Researcher: The target is an MTH1187 family thiamine-binding protein from Gemmatimonadota bacterium: MLFNVTMIPIGAGDNLTEPIAAVVRRIADSGLSYQLTGTSTLIEGEWREVMPLLEACVNELAERHPRVYASITIDHHPGKTDRIREAVQNVEEALGREVRTEP

The starting nanobody, numbered sequentially along its chain, is: QVQLVESGGGLVRPGGSLRLSCAASGSILRFYFMGWYRQAPGKQRELVARIFDDGDTKYADSVKGRFTISRDNAKNAVYLQMNSLKPEDTAVYYCNAMAKDYLGRYYWGQGTQVTVSS

The predicted pose of the binder on its target:
């Protein structure tokens, strides 16, 4: 499964670097495949691997913030792997050119 | 503090077997899952096997049919039986677990070397 996740701690003000770093550290420590983007984090894994991780991330943010908003989008394609890289490559093939994935 | 302690690594010839063990010391924590990762020099760490608290298992394709993961919930221990070992299985093997608590912390062992060579 490919998860696209955004977590926003409410009440953190303009500087979100520390809360985001804490979440990303937990994701990195999980050993699951992931990619941090400008507005979200892609995580590849099974439901039973990712959903407890996401719950833990929300709970960690809630230790320091009065409210947490999270958005989770799931793309389930049985039998497919390495989908973080493959999704970009499939668009590049359809366009017939490379696309910019970094600024 | 909780520590995962691996044992059972070593040198073995191709086609041989090893059994890795990992136990949580100094803790009564329960885990959502326990498992094994491995990392060869110059390569990324990869999942080898995982076992969930209900006994369901997951294996990397490269080890299916050769490796078996099991756990003892009473001891908070996980085991990896490795059969039909190949030189490509040479790596440092790391035990990993996710705590079954509010913060869901991950724990990693220090690793145990497995070398498959003539």
């Amino acid at each position: 499964m490919l998860f696209n996740v955004t977590m926003i701690p409410i009440g953190a003000g303009d500087n979100l670097t520390e809360p985001i770093a804490a979440v990303v550290r937990r994701i990195a420590d999980s050993g699951l495949s992931y990619q941090l983007t400008g507005t979200s984090t892609l995580i590849e894994g099974e439901w039973r691997e990712v959903m407890p991780l996401l719950e833990a991330c929300v709970n960690e943010l809630a230790e320091r913030h009065p409210r947490v908003y999270a958005s989770i989008t799931i793309d389930h394609h049985p039998g497919k792997t390495d989908r973080i890289r493959e999704a970009v490559q499939n668009v590049e093939e359809a366009l017939g050119r490379e696309v910019r994935t970094e600024p | 503090q909780v520590q995962l302690v691996e044992s059972g690594g070593g040198l073995v010839r191709p086609g041989g077997s090893l059994r890795l063990s990992c136990a949580a010391s100094g803790s009564i924590l329960r885990f959502y899952f326990m498992g094994w990762y491995r990392q060869a020099p110059g390569k990324q760490r990869e999942l080898v096997a995982r076992i969930f608290d209900d006994g369901d298992t997951k294996y990397a394709d490269s080890v299916k049919g050769r490796f078996t993961i099991s756990r003892d919930n009473a001891k908070n221990a996980v085991y990896l039986q490795m059969n039909s070992l190949k030189p490509e299985d040479t790596a440092v093997y790391y035990c990993n677990a996710m705590a079954k608590d509010y913060l869901g912390r991950y724990y990693w062992g220090q690793g145990t070397q497995v070398t498959v060579s003539s």

Modeller: Every structure and outcome here is computed; none comes from measured binding.

Researcher: Might the binder's Asp53 to Leu mutant be expected to bind more poorly?

Modeller: No; binding should be similar. Asp53, in CDR2, forms a salt bridge with the target's Arg48, while Leu makes no lasting contact. The binder's Asp54 and Asp56 also pair with that arginine and may cover the loss. We keep Asp.

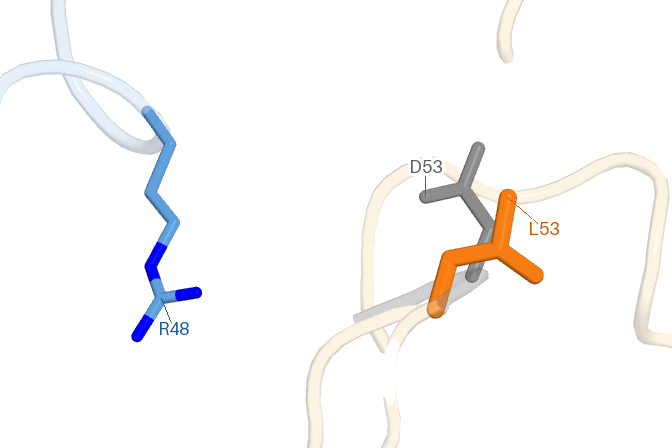
Asp53 to Leu near Arg48, with the old side chain gray, the new one orange and target residues blue. Throughout, dashed lines are the polar contacts of just the one model drawn; a bond that most other predictions lack is treated as absent in the text.

Researcher: Does Phe52 to Arg hurt predicted binding?

Modeller: Yes, it hurts. This CDR2 ring rests against the target's Arg48 and Glu49. The mutant cannot be placed reliably, so its contacts are unknown, but losing a flat surface and adding positive charge beside Arg48 could both be costly. Phe stays.

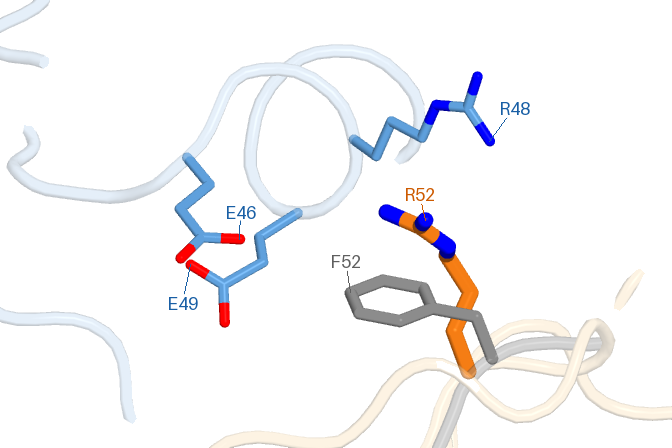
Phe52 to Arg, with the target's Glu46, Arg48 and Glu49.

Researcher: Verdict on Asp54 to Leu?

Modeller: Neutral, as predicted. A salt bridge to the target's Arg48 gives way to a glancing touch. Again, the neighbouring aspartates seem able to compensate. The edit is set aside.

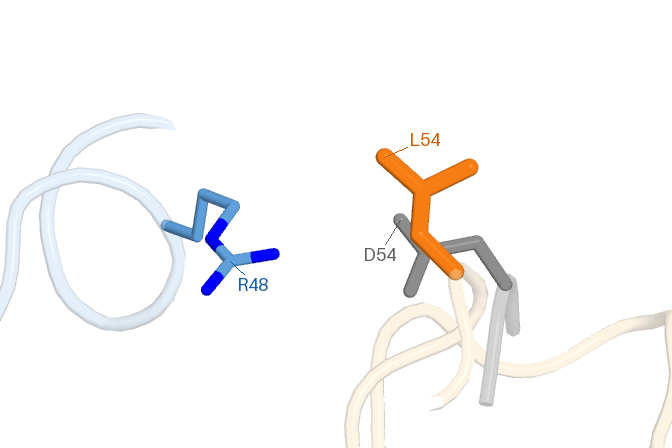
Asp54 to Leu beside the target's Arg48.

Researcher: Could Leu103 to Phe boost binding?

Modeller: No, predicted binding stays level. In CDR3, Leu103 lies against the target's Glu60 and hydrogen-bonds to Arg26 through its backbone. Phe keeps both and also reaches Glu63, though an oily ring probably gains little beside charged groups. Leu remains.

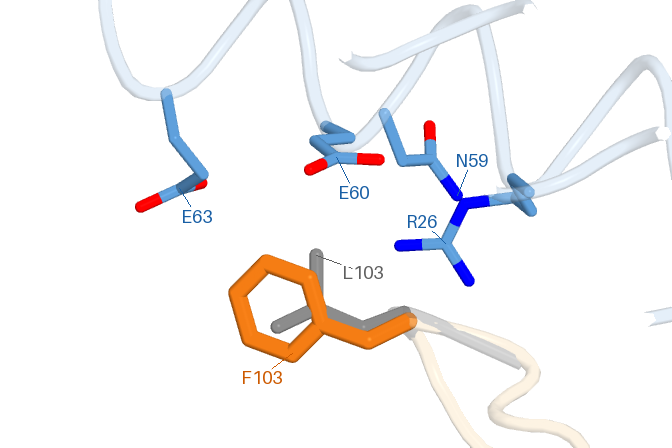
Leu103 to Phe, with the target's Arg26, Asn59, Glu60 and Glu63.

Researcher: Judge the Met98 to Tyr mutant: does binding drop?

Modeller: Yes, it is predicted to drop. Met98, in CDR3, sits against the target's helical Pro52. With Tyr, no trustworthy arrangement emerges; perhaps the stiff ring cannot settle where a flexible chain does. We keep Met.

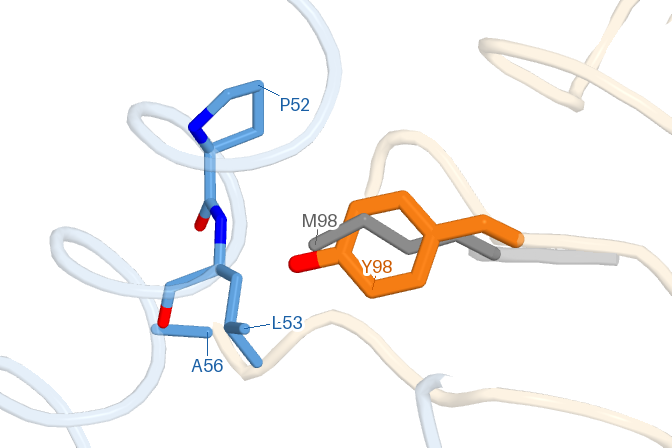
Met98 to Tyr, with the target's Pro52, Leu53 and Ala56.

Researcher: Might Phe52 to Trp be expected to weaken binding?

Modeller: No; it should bind better. Trp preserves the packing against the target's Arg48 and Glu49 and adds a hydrogen bond to the Arg48 backbone. Indole offers a broader face and an NH donor that Phe lacks, which plausibly explains the gain. This mutant becomes the working design.

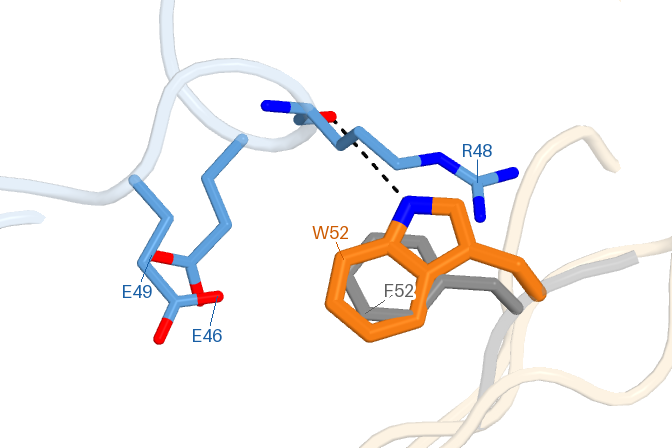
Phe52 to Trp, with the target's Glu46, Arg48 and Glu49.

Researcher: Does Lys58 to Arg hurt binding?

Modeller: No, predicted binding is essentially unchanged. Either side chain reaches from CDR2 to lie against the target's Glu46 and Glu49 and form salt bridges with both. A long, positive residue seems sufficient. Lys stays.

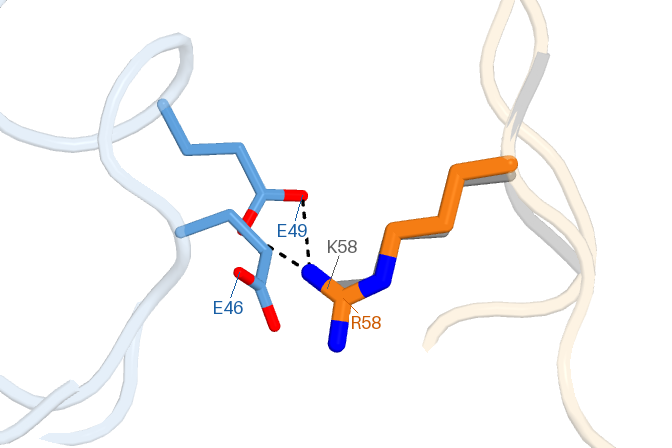
Lys58 to Arg between the target's Glu46 and Glu49.

Researcher: Verdict on Arg50 to Gln?

Modeller: Strongly detrimental in the prediction. Arg50, in CDR2, packs against the target's Glu49 and pairs with its charge. The shorter, neutral Gln only grazes it. Lys58 apparently cannot make up for this loss, so the working design retains Arg.

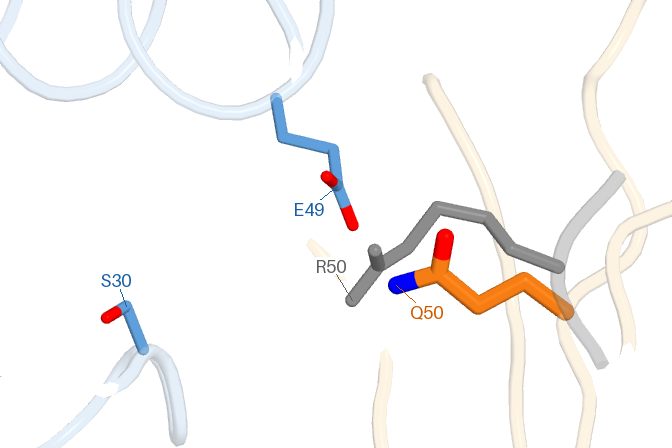
Arg50 to Gln, with the target's Ser30 and Glu49.

Researcher: Could Met98 to Leu strengthen binding?

Modeller: No, it likely reduces binding sharply. Both residues contact the target's Pro52, so the contacts don't explain the fall. Considering Tyr too, I suspect this site prefers a slender, unbranched chain. Met remains.

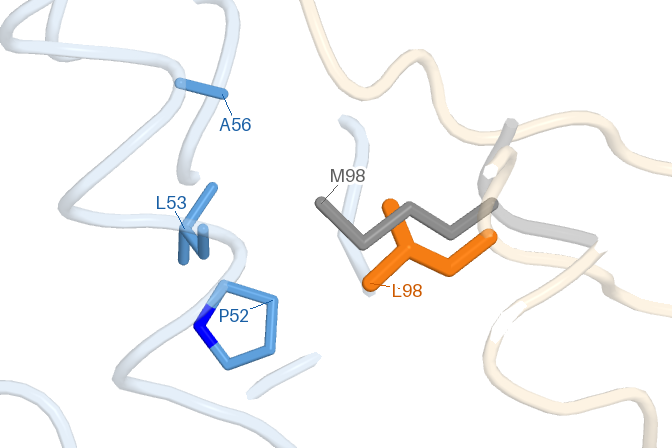
Met98 to Leu, with the target's Pro52, Leu53 and Ala56.

Researcher: Judge Tyr106 to Phe: does binding drop?

Modeller: No, it should hold steady. In the working design, this CDR3 tyrosine covers the target's Arg26, Asp29, Ser30 and Leu53. Phe loses only the Arg26 contact, suggesting that the hydroxyl is dispensable. We keep Tyr.

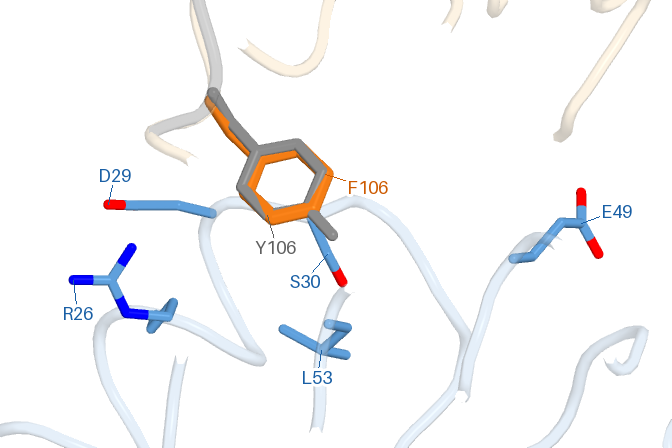
Tyr106 to Phe, with the target's Arg26, Asp29, Ser30, Glu49 and Leu53.

Researcher: Might the Leu103 to Asn mutant be expected to bind more poorly?

Modeller: No; binding should be similar. Asn gives up the packing against the target's Glu60 but retains the backbone hydrogen bond to Arg26. Leu, Phe and Asn all share that bond, so the side chain seems secondary. Leu stays.

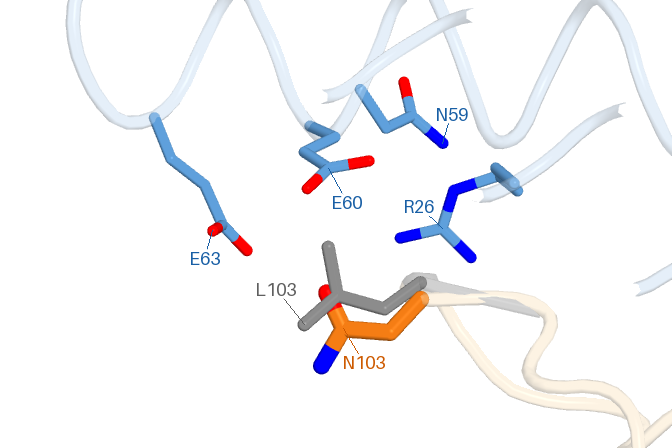
Leu103 to Asn, with the target's Arg26, Asn59, Glu60 and Glu63.

Researcher: Does Tyr32 to Trp hurt predicted binding?

Modeller: Yes, it hurts. In the working design, this CDR1 tyrosine hydrogen-bonds to the target's Arg48 and leans on Pro52. Trp sustains neither contact, perhaps because it is bulkier and its polar group points elsewhere. Tyr remains.

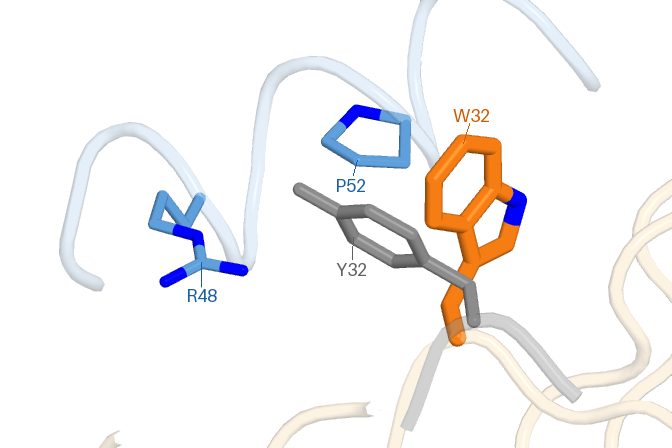
Tyr32 to Trp, with the target's Arg48 and Pro52.

Researcher: Verdict on Arg105 to Thr?

Modeller: Detrimental, by prediction. Arg105, in CDR3, sits close to the target's Arg26, which Thr hardly reaches. Separating like charges would ordinarily help, so the contacts leave this unexplained. We keep Arg.

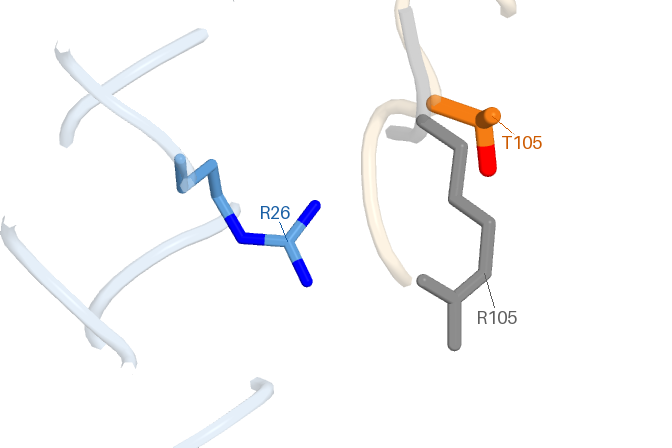
Arg105 to Thr near the target's Arg26.

Researcher: Could Gly104 to Trp boost binding?

Modeller: No, a large loss is expected. The glycine's backbone hydrogen-bonds to the target's Arg26. Trp loses that bond and instead packs against Pro52, Glu55 and Ala56, with a hydrogen bond to Glu55, while the binder's Tyr32 gains packing against the target's Arg48. The added contacts may come at the price of distorting a CDR3 shape that glycine permits. Gly stays.

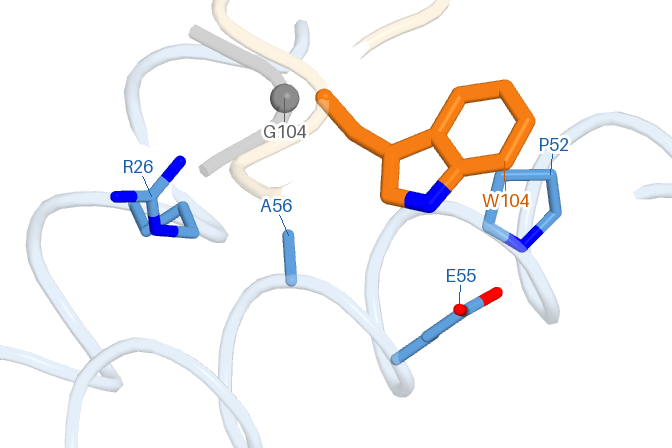
Gly104 to Trp, with the target's Arg26, Pro52, Glu55 and Ala56.

Researcher: Judge Tyr32 to Asp: does binding drop?

Modeller: Yes, it should drop. Tyrosine's hydrogen bond and packing dwindle to faint contact with the target's Arg48 and Pro52, although the binder's framework Trp108 gains packing against the target's Asp29. Asp has a suitable charge for Arg48 but is probably too short. Since Trp also loses these contacts, Tyr's particular shape seems to matter, and we keep it.

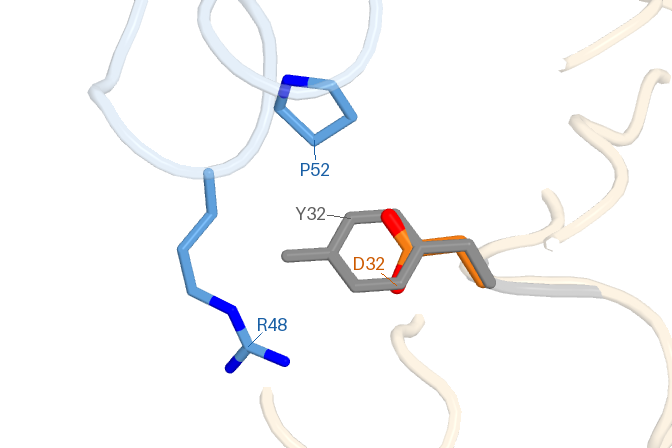
Tyr32 to Asp, with the target's Arg48 and Pro52.

Researcher: Might Phe33 to Tyr be expected to weaken binding?

Modeller: No; it should bind better. Phe33, in CDR1, has no stable contact with the target, whereas Tyr brushes its Ser30, Arg48 and Glu49. A hydroxyl may suit these polar surroundings, though such light contacts don't fully explain the gain. The edit joins Trp52 in the working design.

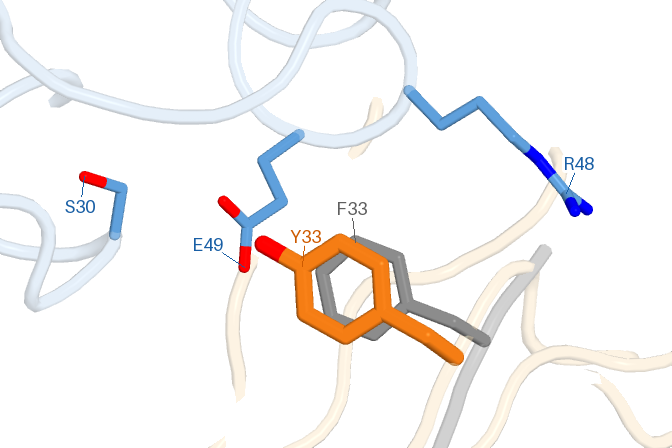
Phe33 to Tyr, with the target's Ser30, Arg48 and Glu49.

Researcher: Does changing the binder's Arg30 to Ser hurt binding?

Modeller: No, predicted binding is essentially unchanged. Neither residue at this CDR1 position holds a contact with the target, so there is presumably little to lose. Arg stays.

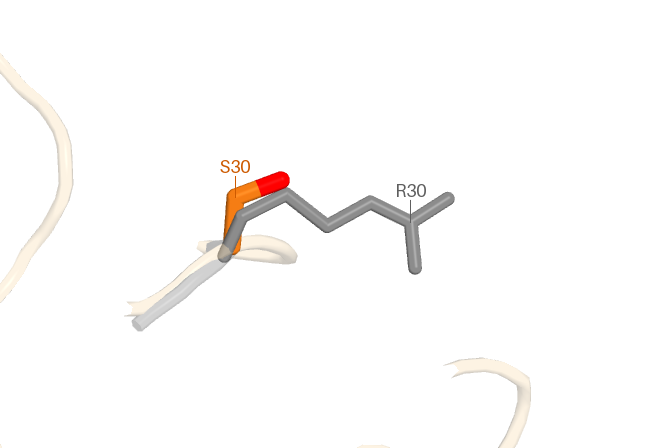
The binder's Arg30 to Ser, with no target residue near enough to draw.

Researcher: Which design comes out best?

Modeller: The one carrying Phe52 to Trp and Phe33 to Tyr: QVQLVESGGGLVRPGGSLRLSCAASGSILRFYYMGWYRQAPGKQRELVARIWDDGDTKYADSVKGRFTISRDNAKNAVYLQMNSLKPEDTAVYYCNAMAKDYLGRYYWGQGTQVTVSS

It is predicted to bind far better than the start, with moderate confidence in its interface. The hydrogen bonds from binder positions 32, 52 and 104 are not evident in its model, so I treat those cautiously.

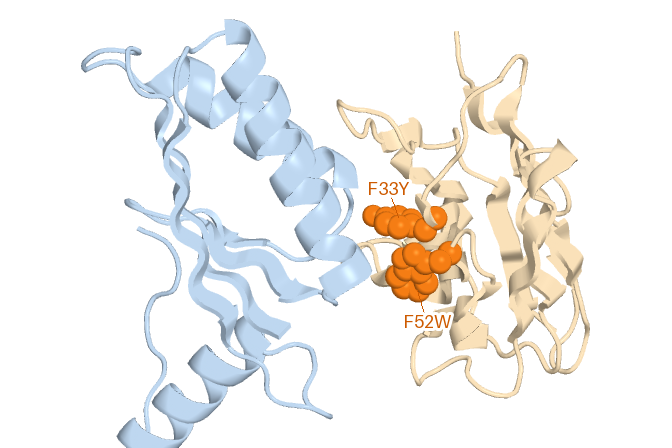
The final complex, with the target pale blue, the binder pale orange and the side chains changed from the start as orange spheres.

Researcher: What does this target want from a binder?

Modeller: Around its Glu46, Arg48 and Glu49, the predictions favor complementary charges and a broad aromatic face. On the binder, that means Arg50, Lys or Arg at 58, Trp52 and nearby aspartates, of which Asp53 or Asp54 can be spared singly. Tyr is preferred at 33, and the binder's Tyr32 and Met98 suit the target's Pro52.

In CDR3, they favor Gly104 and Arg105, accept Tyr or Phe at 106, and tolerate varied side chains at 103. The binder's Tyr37, Tyr102 and Trp108 also make contacts, but their importance is untested. The predictions argue against removing the charge at 50, placing Arg at 52, replacing Tyr32 or Met98 even with something similar, and adding bulk at 104.